The target is a RadC-like JAB domain-containing protein from an unclassified Sphingomonas, possibly just one domain of it. The binder is an antibody Fv.

Target sequence: MAVGPMIDRASELGSASLILVHNHPSGDPTPSRQDIELTLKISAEAGRHDIVVIDHLIVGAEKIYSFHRAGLLA

Starting design: VH: QVQLQQPGAELVKPGTSMKLSCKASGYTLDGATIHWVKQRPGQGLEWIGMIIALIGTTKYNENFKSKATLTVDKSSSTAYMQFSSLTSEDSAVYYCVRIDPPLDIDDDRIIYWGQGTTLTVSS VL: DIVLTQSPASLAVSLGQRATISCRASESVDIYGYSYLHWYQQKPGQPPKLLIFRASNLESGIPVRFSGSGSRTDFTLTINPVEADDVATYYCHQTKRVPTTFGSGTKLEIK

Predicted starting complex, target first:
């Protein structure tokens, strides 16, 4: 899904903030380089619409990776 | 058992550059976030910056952006902090600290400190 | 940046009595049901030693006379009973977000 339409949809719904969530079937929640690049792109686009990406959570088997706590999101 | 190994002391002259090492054992650096902390004698703890080992992404305390550069060598599981143009103001103990970003539902320890390197910058 | 304010800056306590050290955060250090506030003991010439992680969890090898409590913005480290070996400086530390920050420290002395 394209980032622009997703952010436009969130703006239409009156959202002030977002939390992104997805899982890794491997059970290892460590983000890939592509996960990081996409997350930063989404965050930047959301910011142009005054929407804050609060966090991105990657769900693994026994742990959840938080982009916010990792310092990847402002 | 996670361990971060740092040299105990370094004595250097002003105006030189040097690289402090922080070698990880008991785990790989992939997925790790390594922080660096400065402590002058008799003073508190000051955050310098951090590096995400997987991708090399860094963040710095504004006061250290022109002073320090953080890197990682994954093949040796070693994080580095390189100083530009040392002054006597840089004399301090420098710690590397691993702080895990995962939300663990168990009572797992998430913070691991190196023993620190005492840097003395003296003519 | 999340500012951590420790009080008192120094504290003198008789052996066998209770010591209480406070850490107040300028904003909540809680996220997803956990408080990312930690306590350290530091003696001269040594690295900080982790005592309590995530507000109230006792680190392995630390005596049970150390305990932590609190959530969100207000946290307490309690030492009861105080022993001679407890003479040190104590720091609070938040890791809820980057930049990670530290309190200015509390020196504990025996009176």
């Amino acid at each position: 899904m394209a980032v622009g339409p997703m952010i436009d949809r969130a703006s239409e719904l009156g959202s002030a903030s977002l939390i992104l969530v997805h899982n890794h079937p491997s059970g290892d929640p460590t983000p890939s380089r592509q996960d990081i690049e996409l997350t930063l792109k989404i965050s930047a686009e959301a910011g142009r619409h005054d929407i804050v990406v609060i966090d991105h959570l990657i769900v693994g088997a026994e742990k959840i990776y938080s982009f916010h706590r990792a310092g990847l999101l402002a | 058992q996670v361990q971060l190994q740092q040299p105990g002391a370094e004595l250097v002259k002003p105006g030189t550059s040097m690289k402090l090492s922080c070698k990880a054992s008991g785990y790989t650096l992939d997925g790790a976030t390594i922080h660096w902390v400065k402590q002058r004698p008799g003073q508190g703890l000051e955050w310098i910056g951090m590096i995400i080992a997987l991708i090399g992404t860094t963040k710095y305390n504004e006061n250290f952006k022109s002073k320090a550069t953080l890197t990682v060598d994954k093949s040796s599981s070693t994080a580095y902090m390189q100083f530009s143009s040392l002054t006597s103001e840089d004399s301090a103990v420098y710690y590397c600290v691993r702080i895990d970003p995962p939300l663990d539902i168990d009572d797992d320890r998430i913070i691991y400190w190196g023993q620190g390197t005492t840097l003395t910058v003296s003519s | 940046d999340i500012v951590l304010t420790q009080s008192p800056a120094s504290l003198a306590v008789s052996l066998g009595q209770r010591a209480t050290i406070s850490c107040r955060a300028s904003e909540s250090v809680d996220i997803y049901g956990y408080s990312y506030l930690h306590w350290y003991q530091q003696k001269p010439g040594q690295p900080p030693k982790l005592l309590i992680f995530r507000a109230s969890n006792l680190e392995s090898g630390i005596p049970v006379r150390f305990s932590g409590s609190g959530s969100r913005t207000d946290f307490t480290l309690t030492i009861n009973p105080v022993e001679a070996d407890d003479v040190a400086t104590y720091y609070c530390h938040q890791t809820k977000r980057v930049p990670t920050t530290f309190g200015s420290g509390t020196k504990l002395e025996i009176k």

The site spans strand residues including Asp55, Leu57 and Ile64 to Ser66, helical residues Arg33, Ile36 and His68 to Ala70, and nearby loops. Antibody residues are marked VH or VL and numbered sequentially along each chain; unmarked residues are the target's. Every structure and effect on binding here is computed, not measured.

## Step 1: VH 57, VL 97

What does VH T57N with VL R97N do? VH Thr57 has no steady contact, and VL Arg97 rests against His68.

Result: A predicted gain, and the pair becomes the parent sequence. VL Asn97 hydrogen-bonds to His68, while VH Asn57 grazes Leu72. A neutral amide may suit this basic patch better than arginine, though neither mutation is tested alone.

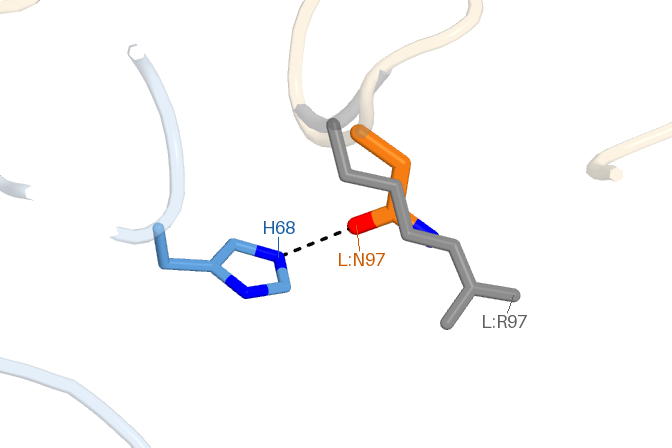
VL R97N beside His68, with the old side chain gray, the new one orange and target residues blue. Throughout, dashed lines are the polar contacts of just the one model drawn; only those that persist from model to model count as bonds in the text.

## Step 2: VH 55, VL 98

How does VH I55V with VL V98I fare? VH Ile55 lies against Arg33 and Ile36, and VL Val98 against Gly71.

Result: The pair underperforms in silico. No reliable binding pose emerges, so contacts cannot explain the loss.

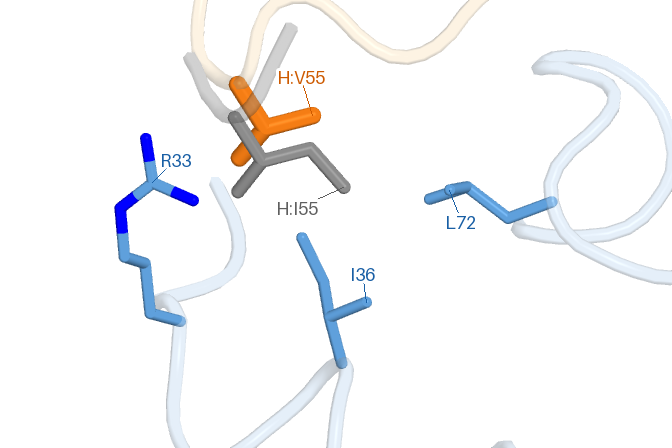
VH I55V with Arg33, Ile36 and Leu72.

## Step 3: VH 99, VL 100

Is there room for VH I99F with VL T100S? VH Ile99 only brushes Arg69, and VL Thr100 makes no lasting contact.

Result: A predicted loss, with an uncertain pose. The bulkier ring might disturb the base of CDR-H3.

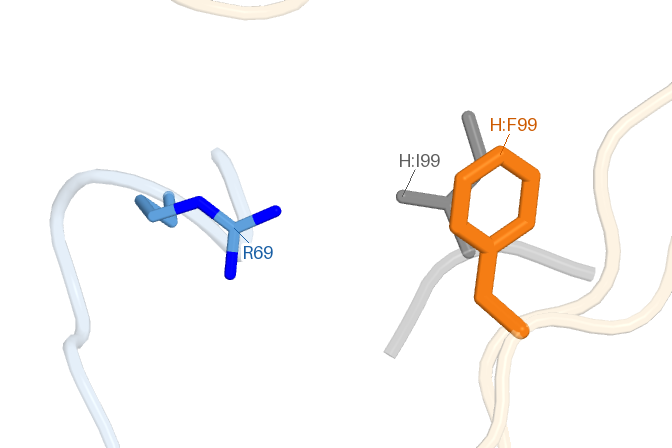
VH I99F near Arg69, laid onto the parent's pose.

## Step 4: VL 36 and 96

What follows from VL Y36L/K96Y? VL Tyr36 packs against Arg69, while VL Lys96 skims His68 and Arg69.

Result: The variant comes out behind in the prediction. VL Leu36 still meets Arg69, and VL Tyr96 gains packing and a backbone hydrogen bond with His68. However, Arg69 loses its bonds to the backbone of VH Asp100 and VH Pro101 and sits near the like-charged VL Arg54, which probably outweighs those additions.

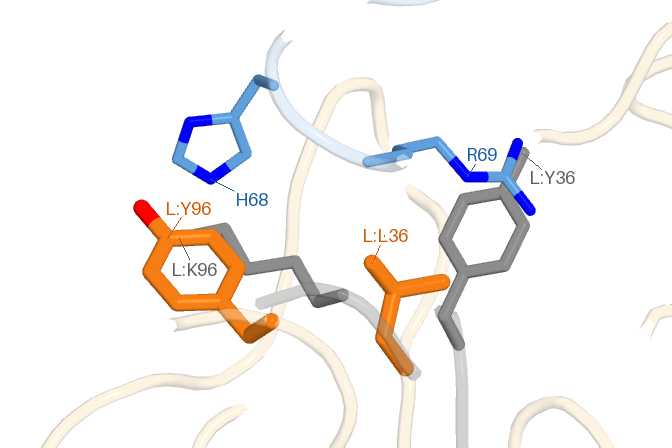
VL Y36L/K96Y with His68 and Arg69.

## Step 5: VH 50 and 100, VL 32 and 96

What about VH M50V/D100K with VL Y32F/K96D? VH Met50 grazes Ala70, and the VH Asp100 backbone bonds to Arg69. VL Tyr32 hydrogen-bonds to Asp55 and covers it and Leu57; VL Lys96 brushes His68 and Arg69.

Result: A large predicted loss, leaving no dependable pose. Phenylalanine lacks the hydroxyl to bond with Asp55, and lysine near Arg69 may be repelled, but either explanation is tentative.

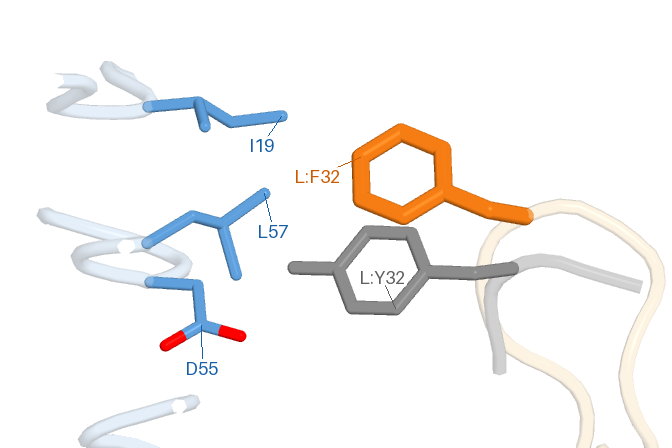
VL Y32F with Ile19, Asp55 and Leu57.

## Step 6: VH 59, 101 and 108, VL 36

How does VH K59S/P101Y/D108W with VL Y36G compare? VH Lys59 bonds to the Gly71 backbone, and VH Asp108 forms a salt bridge with Lys63. VH Pro101 touches Tyr65 and Ala70 and bonds to Arg69 through its backbone; VL Tyr36 flanks Arg69.

Result: The set is predicted to be severely damaging, and its placement is unresolved. Removing a charge pair and drastically resizing two side chains near Arg69 could each contribute.

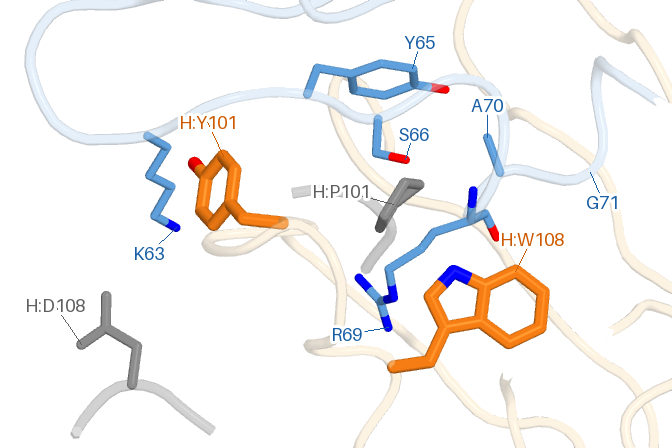
VH P101Y/D108W laid onto the parent's pose, with Lys63, Tyr65, Arg69 and Ala70.

## Step 7: VH 31 and 54, VL 32 and 95

What happens with VH G31D/L54I and VL Y32I/T95S? VH Gly31 skims Thr30 and Tyr65, and the VH Leu54 backbone bonds to Arg33. VL Tyr32 holds Asp55 and Leu57, while VL Thr95 bonds to Arg69 through backbone and side chain.

Result: It falls far behind in the prediction, without a trustworthy pose. Losing the tyrosine's bond to Asp55 is one possible cause among several.

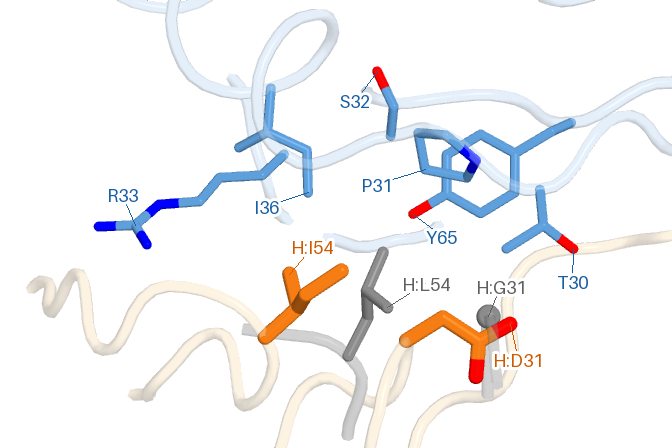
VH G31D/L54I with Thr30, Ser32, Arg33 and Tyr65.

## Step 8: VH 102 and 103

What does VH P102I/L103I do to CDR-H3? VH Pro102 contacts Lys63 and Tyr65, and its backbone bonds to Arg69. VH Leu103 pairs backbones with Ile64 and touches Ile64, Ser66 and Arg69.

Result: A large predicted gain, giving a new parent sequence. VH Ile103 keeps those contacts, and VH Ile102 trades Tyr65 for Ile64. VH Pro101 exchanges its Arg69 bond for backbone pairing with Ser66, and the VH Gly31 backbone bonds to Tyr65. Beta-branched isoleucines favor extended backbones, so together they may help the loop align with the target's strand.

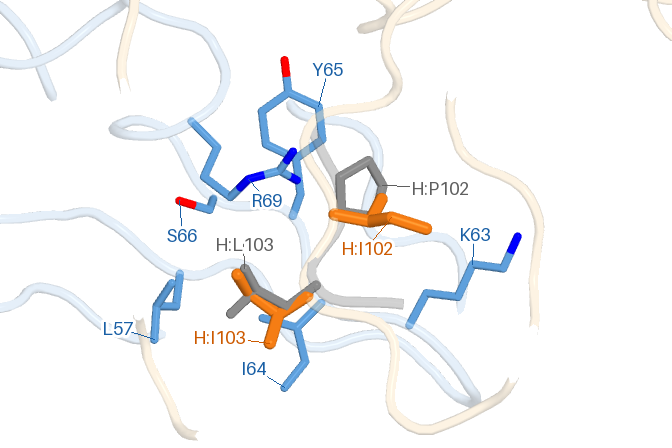
VH P102I/L103I along Lys63, Ile64, Tyr65, Ser66 and Arg69.

## Step 9: VH 100 and 101

How does the same loop take VH D100E/P101L? The VH Asp100 backbone bonds to Arg69. VH Pro101 pairs with Ser66 and nestles against Tyr65, Arg69 and Ala70.

Result: The pair underperforms badly in silico. VH Leu101 keeps only Tyr65 and Ala70, VH Glu100 merely grazes Arg69, and VH Ile102 loses its Arg69 bond. Proline's rigidity may be what holds this stretch in place.

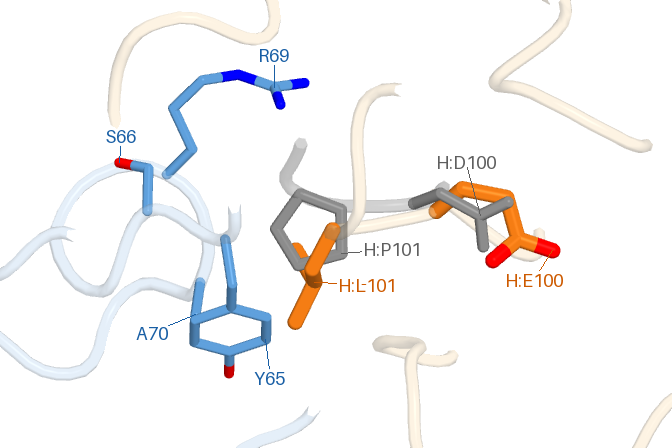
VH D100E/P101L with Tyr65, Ser66, Arg69 and Ala70.

## Step 10: VL 32 and 95

What is the effect of VL Y32H/T95P? VL Tyr32 engages Asp55 and Leu57, and VL Thr95 hydrogen-bonds to Arg69.

Result: A steep predicted loss, with no settled pose. Histidine may be too short to reach Asp55, and proline lacks threonine's hydroxyl.

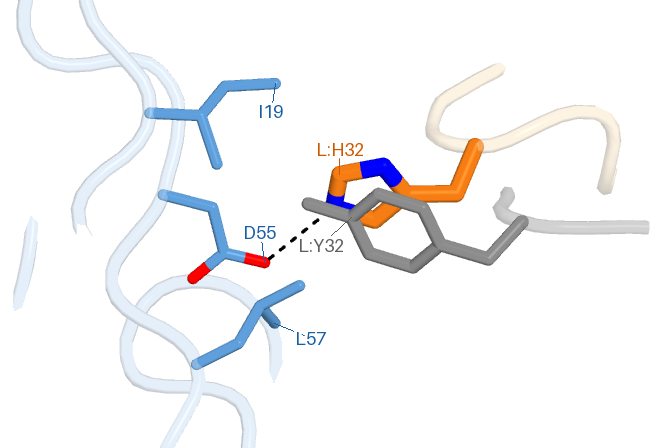
VL Y32H with Ile19, Asp55 and Leu57.

## Step 11: VH 55, VL 31

What if VH I55S and VL I31K make two positions polar? VH Ile55 contacts Ile36, while VL Ile31 lightly touches Asp55, His68 and Arg69.

Result: The change is predicted to be highly damaging, and the pose is unclear. Serine probably offers Ile36 too little nonpolar surface, and lysine adds positive charge near Arg69.

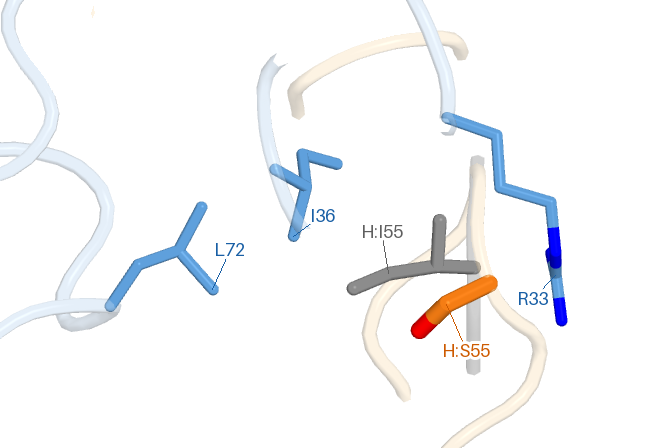
VH I55S with Arg33, Ile36 and Leu72.

## Step 12: VL 36 and 98

Where does VL Y36L/V98L land? VL Tyr36 sits against Arg69, and VL Val98 against Gly71.

Result: Behind the parent sequence in the prediction. VL Leu36 retains Arg69, but VL Leu98 only skims His68 through Gly71, and VL Thr95 loses its side-chain bond to Arg69. As in step 4, leucine at VL 36 accompanies lost bonds to Arg69, suggesting that tyrosine helps position it.

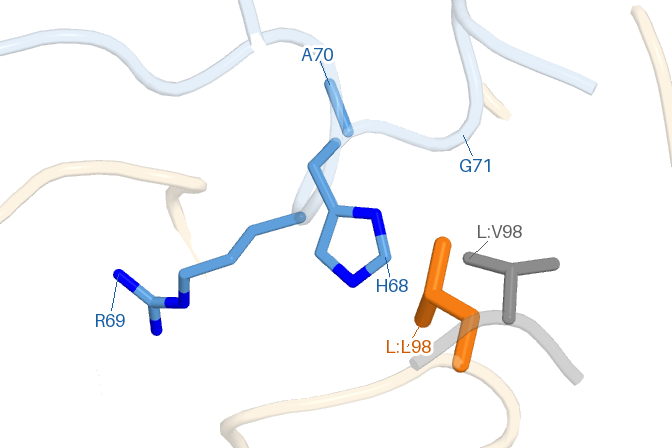
VL V98L with His68, Arg69, Ala70 and Gly71.

## Step 13: VH 54 and 55, VL 34 and 98

What comes of VH L54K/I55V with VL Y34L/V98I? VH Leu54 touches Ser32, VH Ile55 touches Ile36, and VL Val98 touches Gly71. VL Tyr34 has no stable contact.

Result: The set outperforms in silico and becomes the parent sequence. VH Lys54 bonds to the Thr30 backbone and lies along Thr30 and Pro31. VH Val55 packs against Arg33 and Ile36, adding a backbone bond to Arg33. VL Ile98 keeps Gly71, and VL Leu34 stays clear. These new CDR-H2 contacts plausibly explain the gain. VH I55V and VL V98I lost in step 2, so their effect appears to depend on context.

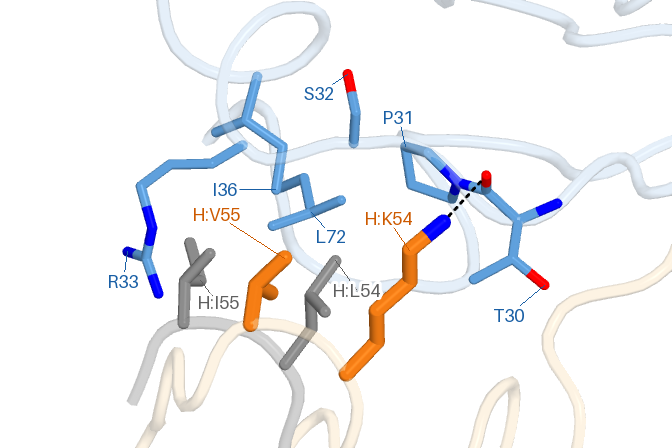
VH L54K/I55V with Thr30, Pro31, Ser32, Arg33 and Ile36.

## Step 14: VH 103, VL 96

How does VH I103P with VL K96Y perform? VH Ile103 pairs backbones with Ile64 and contacts Ile64, Ser66 and Arg69. VL Lys96 grazes His68 and Arg69.

Result: A major predicted loss, with no convincing pose. Proline has no backbone NH and likely disrupts the strand pairing, although VL K96Y also featured in the step 4 loss.

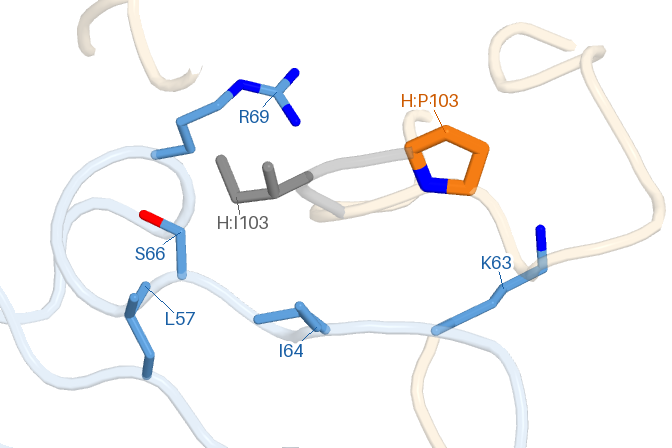
VH I103P laid onto the parent's pose, with Ile64, Ser66 and Arg69.

## Step 15: VH 52, 100, 102 and 110

What do the leucines of VH I52L/D100L/I102L/I110L bring? VH Ile52 contacts Leu72, while VH Asp100 and VH Ile110 brush Arg69. VH Ile102 spans Lys63 to Tyr65 and bonds to Arg69 through its backbone.

Result: The variant comes out behind in the prediction. VH Leu52 keeps Leu72, but VH Leu102 loses Ile64, and CDR-H2 loses its bonds to Thr30 and Arg33. Those losses may be responsible, though no single mutation can be blamed.

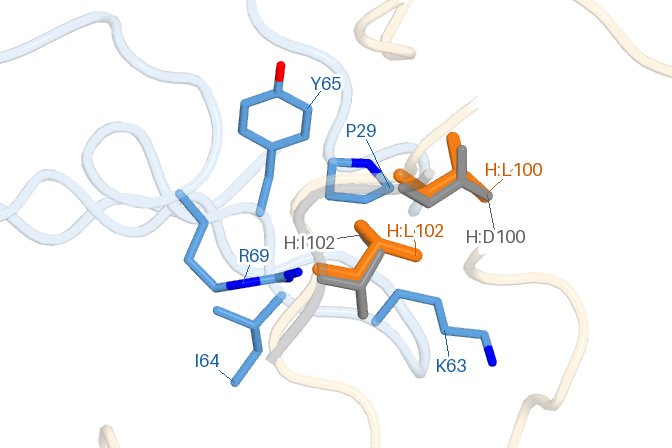
VH D100L/I102L with Lys63, Ile64, Tyr65 and Arg69.

## What the predictions favor

The best design combines steps 1, 8 and 13, and comes out far ahead of the start in the prediction, with a confidently modelled interface.

Final design: VH: QVQLQQPGAELVKPGTSMKLSCKASGYTLDGATIHWVKQRPGQGLEWIGMIIAKVGNTKYNENFKSKATLTVDKSSSTAYMQFSSLTSEDSAVYYCVRIDPIIDIDDDRIIYWGQGTTLTVSS VL: DIVLTQSPASLAVSLGQRATISCRASESVDIYGLSYLHWYQQKPGQPPKLLIFRASNLESGIPVRFSGSGSRTDFTLTINPVEADDVATYYCHQTKNIPTTFGSGTKLEIK

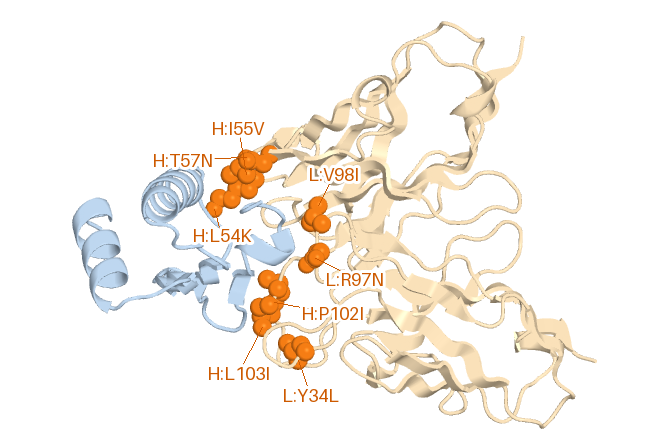
The final complex, with the target pale blue, the binder pale orange and side chains that differ from the start as orange spheres.

The predictions favor a CDR-H3 that pairs with the Ile64 to Ser66 strand, using proline at VH 101 and isoleucines at VH 102 and 103. Arg69 is held by that loop, the ring of VL Tyr36 and the hydrogen bonds of VL Thr95. VL Tyr32 serves Asp55 and Leu57, and a neutral amide at VL 97 suits His68.

Around this core, the favored design has lysines at VH 54 and 59 reaching the target's backbone, and branched nonpolar side chains at VH 52, VH 55 and VL 98 meeting Leu72, Ile36 and Gly71.

The predictions argue against proline at VH 103, serine at VH 55, added positive charge near Arg69, and replacing VH Pro101, VL Tyr32, VL Tyr36 or VL Thr95. Every mutation is tested in combination, so these single-position preferences remain inferences.